# A nanobody interface with a WecB/TagA/CpsF glycosyltransferase

The target is a WecB/TagA/CpsF family glycosyltransferase from Stenotrophomonas: MAGTSEAVAALQQLTALLGRRHDDWRTFKAYGERALLISFVNPHAVRMTIDRPGYASDLAGMDVLLPDGNLLAASASRQLGRVIARESFDGNSLAPEVFAFCRTHALKVALVGGVDGVAERAAAVFATEFDVDVAYARSGFFNGEGDVHACYDRLRALNVDVVICGMGAPHQERFLLGLKNSGWTGLGFTCGGYLDQALDGGVKYYPEWVNRFNLRAPYRLFREPGRLWRRYLIEYLPFVVADLRLRMARGPALPGAEP

The starting binder is a nanobody of 123 residues: QWQLVESGGGLVQAGGSLRLSCTASGFTVEDYPMGWYRQTAGNEREWVAFISDDGYTLAADSVKGRFTISRDNAKNTVYLQMNSLKPEDTAVYYCAALVPEDDDSVGYPYKYWGQGTPVTVSS

This is the structural model for those sequences.
């Protein structure tokens, strides 16, 4: 079981990765030359860094790492002394922007993730809703290493420009890194459970007033309190402890030093 | 040890019905997404239907409206109810658990397969 010092070290390590200078995917034009891999982490990543050897290295292999949700973004911003904006691959933030980018530049998209049927159905929804070319879609569950490599070969053979990978951490990061190492070029995004959400009749959105007043977290807690409270008490605890300790270390010596 | 055993396959006339069973031991079917797949000689296994750990179901377009996946948690068993069977449904049917295994040596989520049960639909 991890101590407070271990949790602090893990959070500081993640914050360093979140603070890296990186290319902006919105201006990426190096198709055929290199891959740009973009992933997202929430506070559970602190626990994963402690519990899973190699997870921090998996995250370091991403070219861009972004904080998913306000808690991690705020913690990283305080530690770095500058704004690290939150970003999520979901229907109310990044996903529509990425698909608009794909449509505008006539990019071929592939979806890899979810249980069988999920990616294929999401492809149909996205093709209709966003007018994008989804050239390939498949499950994120494989029949061995050969199936993984065959997937990489297929993505390269189809000249896929953008891969959206929803296999959950750390598998989605490992998949994208393996794809890059196989010689594929383009944009890779992790999306967690986003593809599953598309099955519910389209892209999941919060009510307009929830977005307008930045109430996503409280809204979710209010609507699903039992499930979300377990998440805070079990999955997020190492983050909460580490963040509180870092705030206390900064606060007592220099009150008001943070903006 | 994990085990999945399919049963209920056999010979049936076109238009008929059949119910396949997949009984698990060594794990609880409720804890994983479970799926049915089918395979004809010389081809890759084709997904047929899945049921999530939360009970959400989805079926492939080729069988939608004819096949229904379900689960009996008390019997640790997943079913595939196949109605209005066609000769094109002839295949070996496999059950699988969809395992998001995080073993670093594997490095990817994988399917844990049963042995299969043959279904023949006569014209």
């Amino acid at each position: 079981m991890a101590g407070t010092s271990e949790a602090v070290a893990a959070l500081q390590q993640l914050t360093a990765l979140l603070g890296r200078r990186h290319d902006d995917w919105r201006t990426f034009k190096a198709y055929g030359e290199r891959a740009l891999l973009i992933s997202f982490v929430n506070p559970h990543a602190v626990r994963m860094t402690i519990d899973r050897p190699g997870y921090a290295s998996d995250l370091a292999g991403m070219d861009v790492l972004l904080p998913d949700g306000n808690l991690l973004a705020a913690s990283a911003s305080r530690q770095l002394g500058r704004v690290i904006a939150r970003e999520s691959f979901d229907g109310n933030s990044l996903a529509p922007e990425v698909f608009a980018f794909c449509r505008t530049h006539a990019l071929k998209v592939a979806l890899v993730g979810g249980v069988d049927g999920v990616a294929e159905r999401a492809a149909a929804v996205f093709a209709t809703e966003f007018d994008v070319d989804v050239a390939y879609a498949r499950s994120g569950f494989f029949n061995g290493e050969g199936d993984v490599h065959a997937c990489y070969d297929r993505l390269r053979a189809l000249n896929v420009d953008v891969v959206i990978c929803g296999m959950g951490a750390p598998h989605q990061e490992r998949f994208l890194l393996g794809l890059k190492n196989s010689g594929w070029t383009g944009l890779g995004f992790t999306c967690g459970g986003y593809l599953d959400q598309a099955l519910d009749g389209g892209v999941k959105y919060y009510p307009e007033w929830v977005n307008r007043f930045n109430l996503r977290a409280p809204y979710r807690l209010f609507r699903e309190p039992g499930r979300l409270w377990r998440r805070y008490l079990i999955e997020y605890l190492p983050f909460v402890v580490a963040d509180l300790r870092l705030r206390m270390a900064r606060g007592p010596a220099l009150p008001g030093a943070e903006p | 040890q994990w085990q999945l055993v399919e049963s209920g396959g056999g010979l049936v006339q076109a238009g008929g019905s059949l119910r396949l069973s997949c009984t698990a031991s060594g794990f609880t079917v409720e804890d994983y997404p479970m799926g049915w797949y089918r395979q004809t000689a010389g081809n890759e296994r084709e997904w047929v239907a899945f049921i999530s750990d939360d009970g959400y179901t989805l079926a492939a377009d080729s069988v939608k409206g004819r096949f229904t996946i379900s689960r009996d948690n008390a019997k640790n068993t997943v079913y595939l109810q196949m109605n209005s069977l066609k000769p094109e449904d002839t295949a070996v049917y496999y059950c699988a658990a969809l395992v998001p295994e995080d073993d670093d040596s594997v490095g990817y989520p994988y399917k844990y397969w049963g042995q299969g049960t043959p279904v023949t639909v006569s014209s």

Numbering is sequential along each chain, and residues belong to the nanobody unless labelled as the target's. Every structure and outcome here is computed, and none has been confirmed by experiment.

In the starting model, CDR3 lies across target F141, F142 and H171, while CDR1, CDR2 and the framework gather around target V115, D116 and G117. The site thus combines hydrophobic surface with charged groups and exposed backbone.

## The CDR3 contact surface

With K111Q in place, predicted binding is far weaker than for the starting design. K111 forms a salt bridge with target D116, rests against target F141 and shares a backbone hydrogen bond with target F142. Glutamine lacks the charge for that bridge, a likely cause of the loss, although the variant cannot be placed reliably on the target.

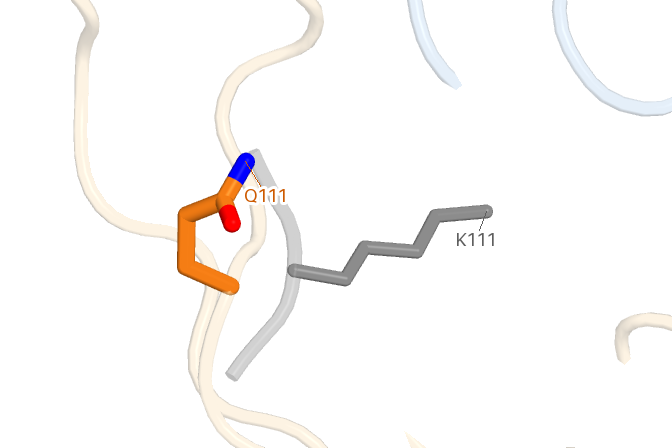
K111Q, with the old binder laid onto the new pose, the old side chain gray and the new one orange; target residues, blue in other close-ups, are too distant to be drawn. These views use one predicted model apiece and draw its polar contacts as dashes; the discussion ignores those that don't recur across predictions.

If L98K and D104Y are applied to the starting design, binding is expected to fall sharply. L98 sits against target V115 and F141, and D104 pairs with target R174. One edit brings charge into a hydrophobic contact and the other removes a salt bridge partner. No dependable pose emerges, and their effects cannot be separated.

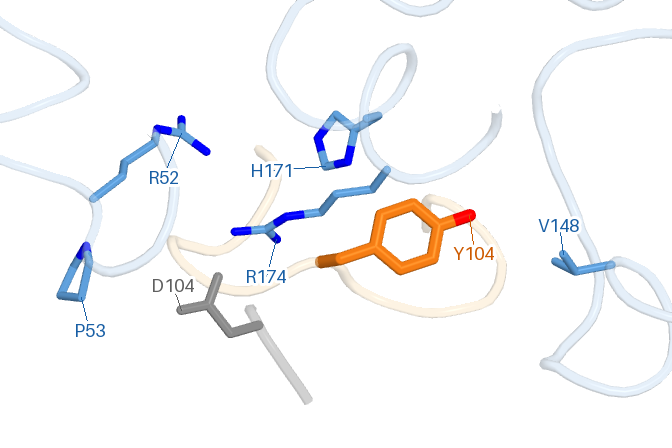
D104Y, shown with target R52, P53, V148, H171 and R174.

The variant combining D104S and P109L is a much weaker predicted binder than the start, and its placement is uncertain. Serine cannot replace the salt bridge to target R174. P109 fits against target F141, M167 and H171 while its backbone bonds to that of target F142, an arrangement that may depend on proline's compact ring.

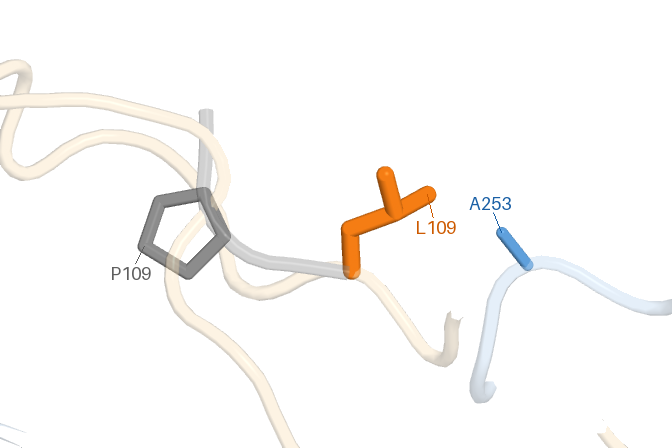
P109L, with the old binder laid onto the new pose and target A253 drawn.

## CDR2 and the base of CDR3

With Y56S and K111R in place, modelled binding is stronger than for the start, and this becomes the best design so far. Y56 only grazes target D200, and S56 has no steady partner in this model. R111 keeps the lysine's contacts and adds hydrogen bonds to target N143 and the backbone of target F141, despite approaching the positive target R138. Arginine's broader hydrogen-bonding head could explain the gain, but neither edit is tested alone.

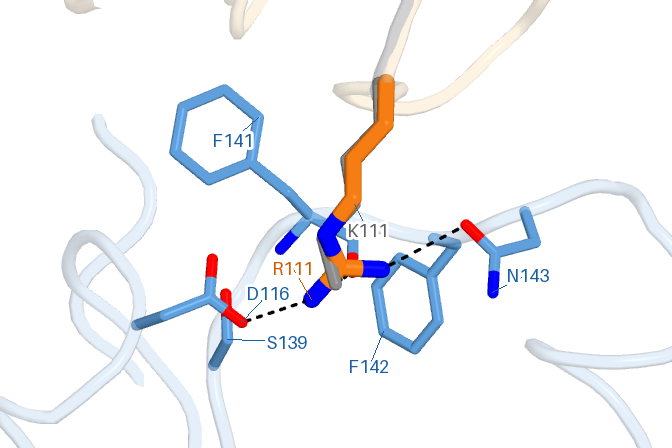
K111R among target D116, S139, F141, F142 and N143.

If D53R is applied to this new design, predicted binding drops steeply. D53 lightly touches target R227, and the edit puts a positive charge beside that arginine. Repulsion is the probable cause, suggesting that even a marginal contact can restrict which charge a position accepts.

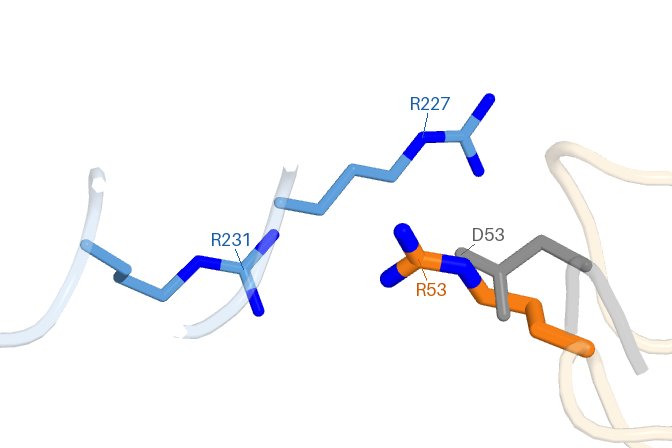
D53R with target R227 and R231.

The Y110W variant is predicted to bind far more weakly than the best design so far. Y110 only brushes target F141 and F142, but it lies between the closely engaged P109 and R111. A larger ring may disturb that segment, though there is no reliable pose to confirm this.

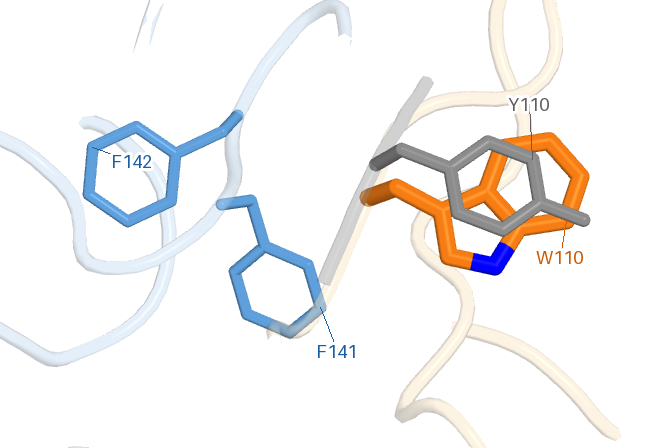
Y110W with target F141 and F142.

## The first half of CDR3 and neighbouring CDR1

With P100N in place, computed binding is far stronger than for the best design so far, and the edit is carried forward. Asparagine keeps proline's packing against target F141 and exchanges a backbone hydrogen bond to target H171 for a bond to the backbone of target M167. Meanwhile, the G107 backbone gains a bond to target H171. Unlike proline, asparagine can donate hydrogen bonds, and its freer backbone may help the loop settle.

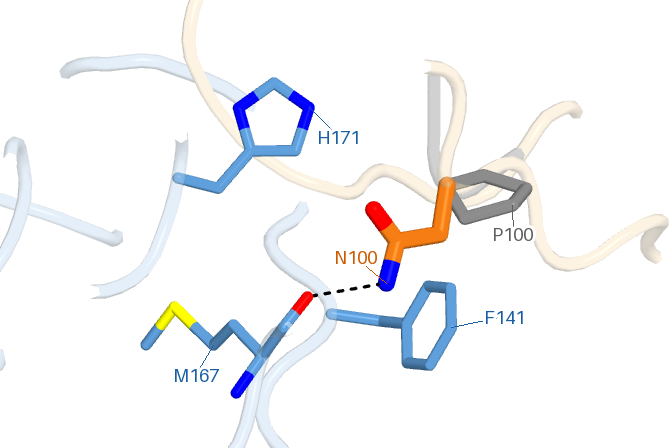
P100N with target F141, M167 and H171.

If P33I is added, binding is predicted to rise, and this edit is also kept. P33 rests on target V115, whereas I33 lightly touches target V115, R212 and F213. Elsewhere, L58 loses its packing against target G117 and R121. These contacts do not clearly explain the improvement.

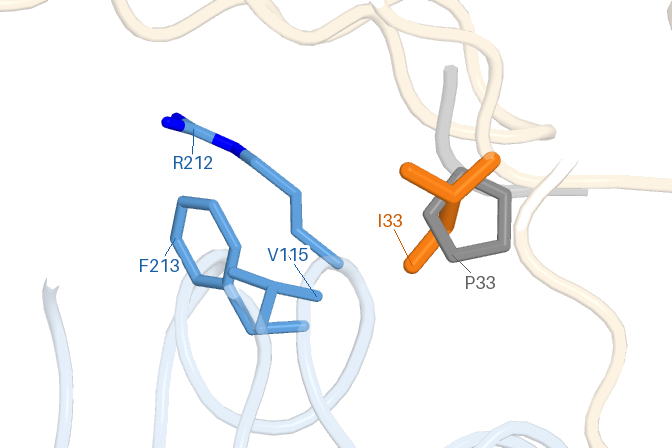
P33I with target V115, R212 and F213.

The variant carrying E101N and D104S is about level with the best design so far in predicted binding, so neither edit is retained. Position 101 bonds to target H171 through its backbone, which asparagine preserves. S104 loses the salt bridge to target R174, but the pose shifts and D61 gains one to target R121. The bridge from D104 appears dispensable here, perhaps because of that compensation.

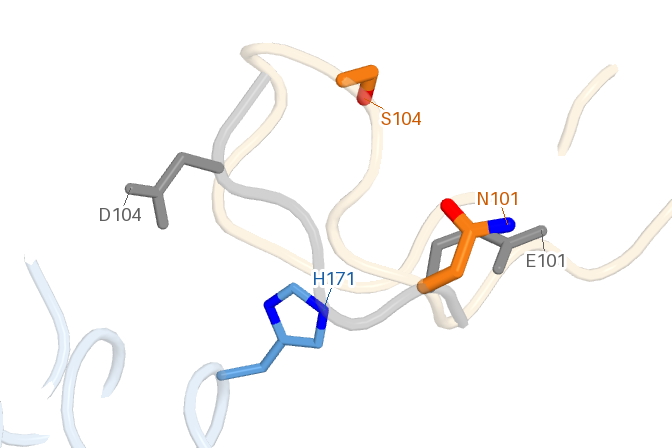
D104S and E101N, with the old binder laid onto the new pose and target H171 drawn.

With I33V in place, modelled binding is about the same, and I33 stays. The shorter valine still grazes target V115 but no longer reaches target R212 or F213. Those light contacts therefore seem unlikely to account for isoleucine's advantage over proline.

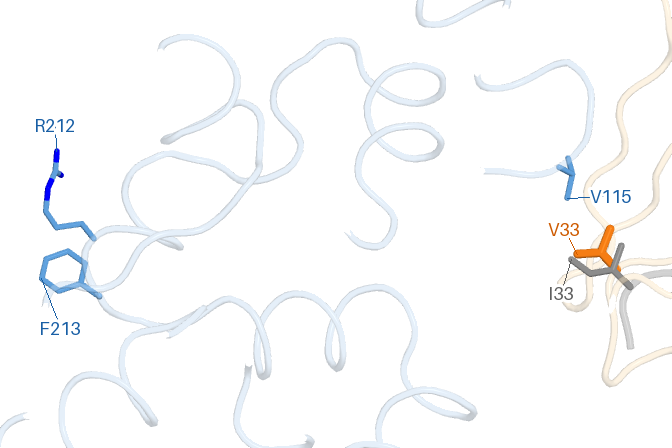
I33V with target V115, R212 and F213.

## The rim and centre of the interface

If L58R is applied, predicted binding stays flat, and leucine is retained. In the best design so far, L58 lies against target F213. Arginine gives this up for glancing contacts with target V115 and V118, while D61 gains a salt bridge to target R121. The changes may offset each other.

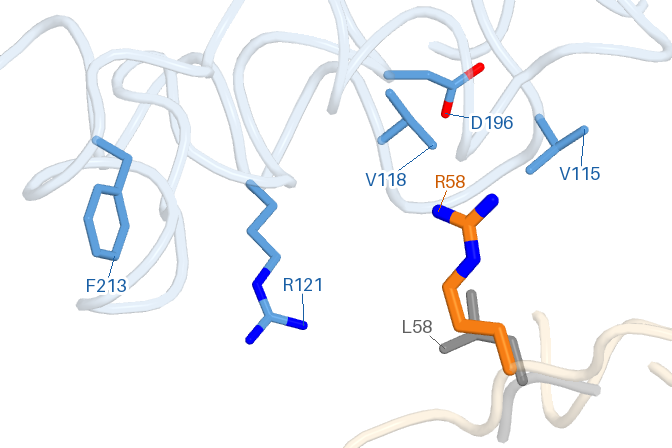
L58R among target V115, V118, R121, D196 and F213.

The variant with D31Q and P109H is a far weaker predicted binder than the best design so far. Position 31 has no steady target contact before or after. H109 keeps much of proline's packing and bonds to the backbone of target M167, but leaves target G140. The pose shifts, breaking hydrogen bonds from N100 to target M167 and from E101 and G107 to target H171. The bulkier histidine is the likelier cause, although it is not tested alone.

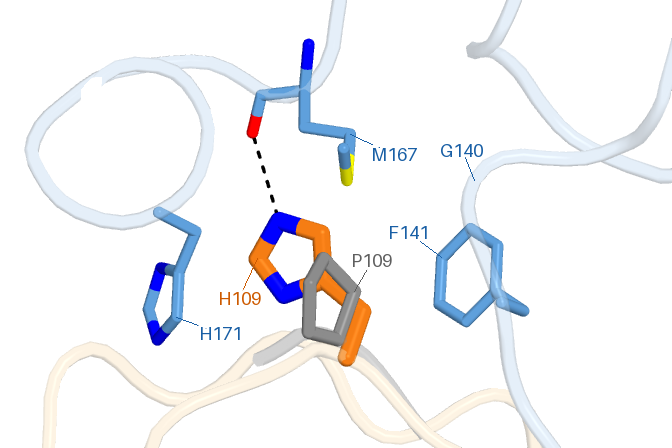
P109H with target G140, F141, M167 and H171.

With N100P in place, computed binding is far weaker than for the best design so far. Restoring proline recovers its backbone bond to target H171 but removes the bond to target M167. G107 also loses its bond to target H171, and P109 its packing against target G140. This supports the idea that N100 helps organize the wider loop.

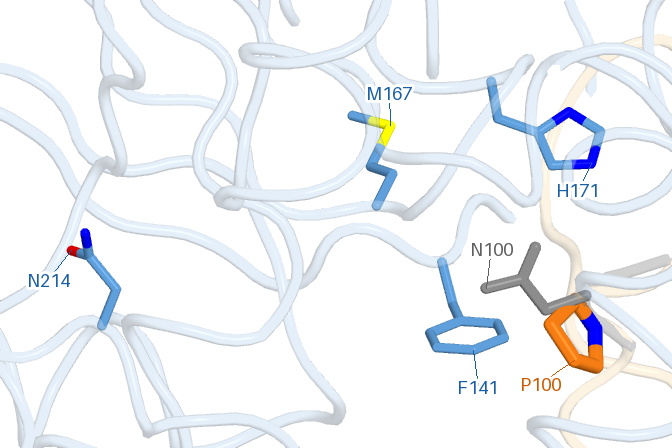
N100P with target F141, M167, H171 and N214.

If S56E is applied, binding is expected to hold roughly steady, so serine remains. In the best design so far, S56 rests against target R212. Glutamate could in principle pair with that arginine, but the pose shifts and E56 finds no lasting partner.

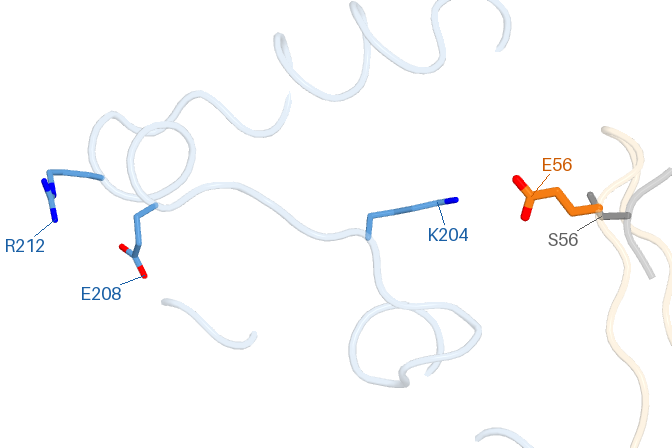
S56E with target K204, E208 and R212.

The R111L variant is predicted to be a much weaker binder than the best design so far. Leucine lies against target F141 and N143 but loses arginine's hydrogen bonds and its salt bridge to target D116. As the pose moves, Y37 loses its packing against target D116, and G107 its bond to target H171. Together with K111Q, this suggests that position 111 needs a positive charge.

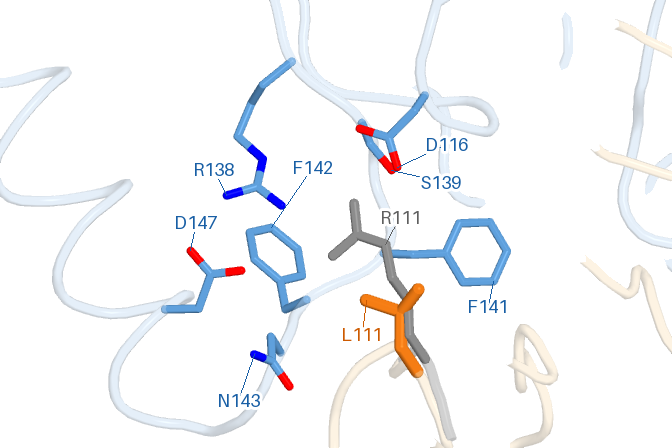
R111L among target D116, R138, F141, F142 and N143.

With S56G in place, predicted binding is essentially unchanged, and serine again remains. Glycine gives up the contact with target R212. Since serine, glutamate and glycine perform alike, that contact probably contributes little.

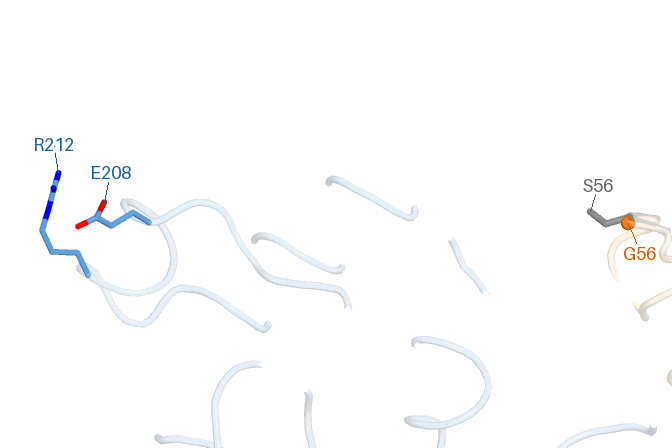
S56G with target E208 and R212.

## The interface as a whole

The best design overall carries P33I, Y56S, P100N and K111R. Its interface is modelled with confidence, and its predicted binding is far stronger than that of the start.

Its sequence is: QWQLVESGGGLVQAGGSLRLSCTASGFTVEDYIMGWYRQTAGNEREWVAFISDDGSTLAADSVKGRFTISRDNAKNTVYLQMNSLKPEDTAVYYCAALVNEDDDSVGYPYRYWGQGTPVTVSS

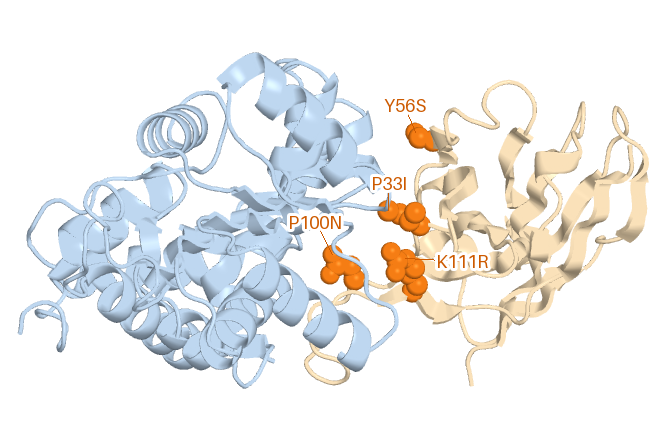
The final complex, with the target pale blue, the binder pale orange and side chains that differ from the start as orange spheres.

The predictions favor a CDR3 that covers target F141 and hydrogen-bonds to target H171 and the backbones of target F142 and M167. They prefer asparagine to proline at 100, and a long, positive side chain at 111 facing target D116. L98 and P109 are best preserved for their hydrophobic fit, although that evidence comes from paired edits. The aromatic residues Y37, W47, F50, Y108 and W113 also line the interface but are never varied.

At the rim, the predictions favor branched, hydrophobic isoleucine or valine at 33 and allow some freedom at 56, 58, 101 and 104. They argue against an uncharged residue at 111, tryptophan at 110 and a positive charge at 53 beside target R227.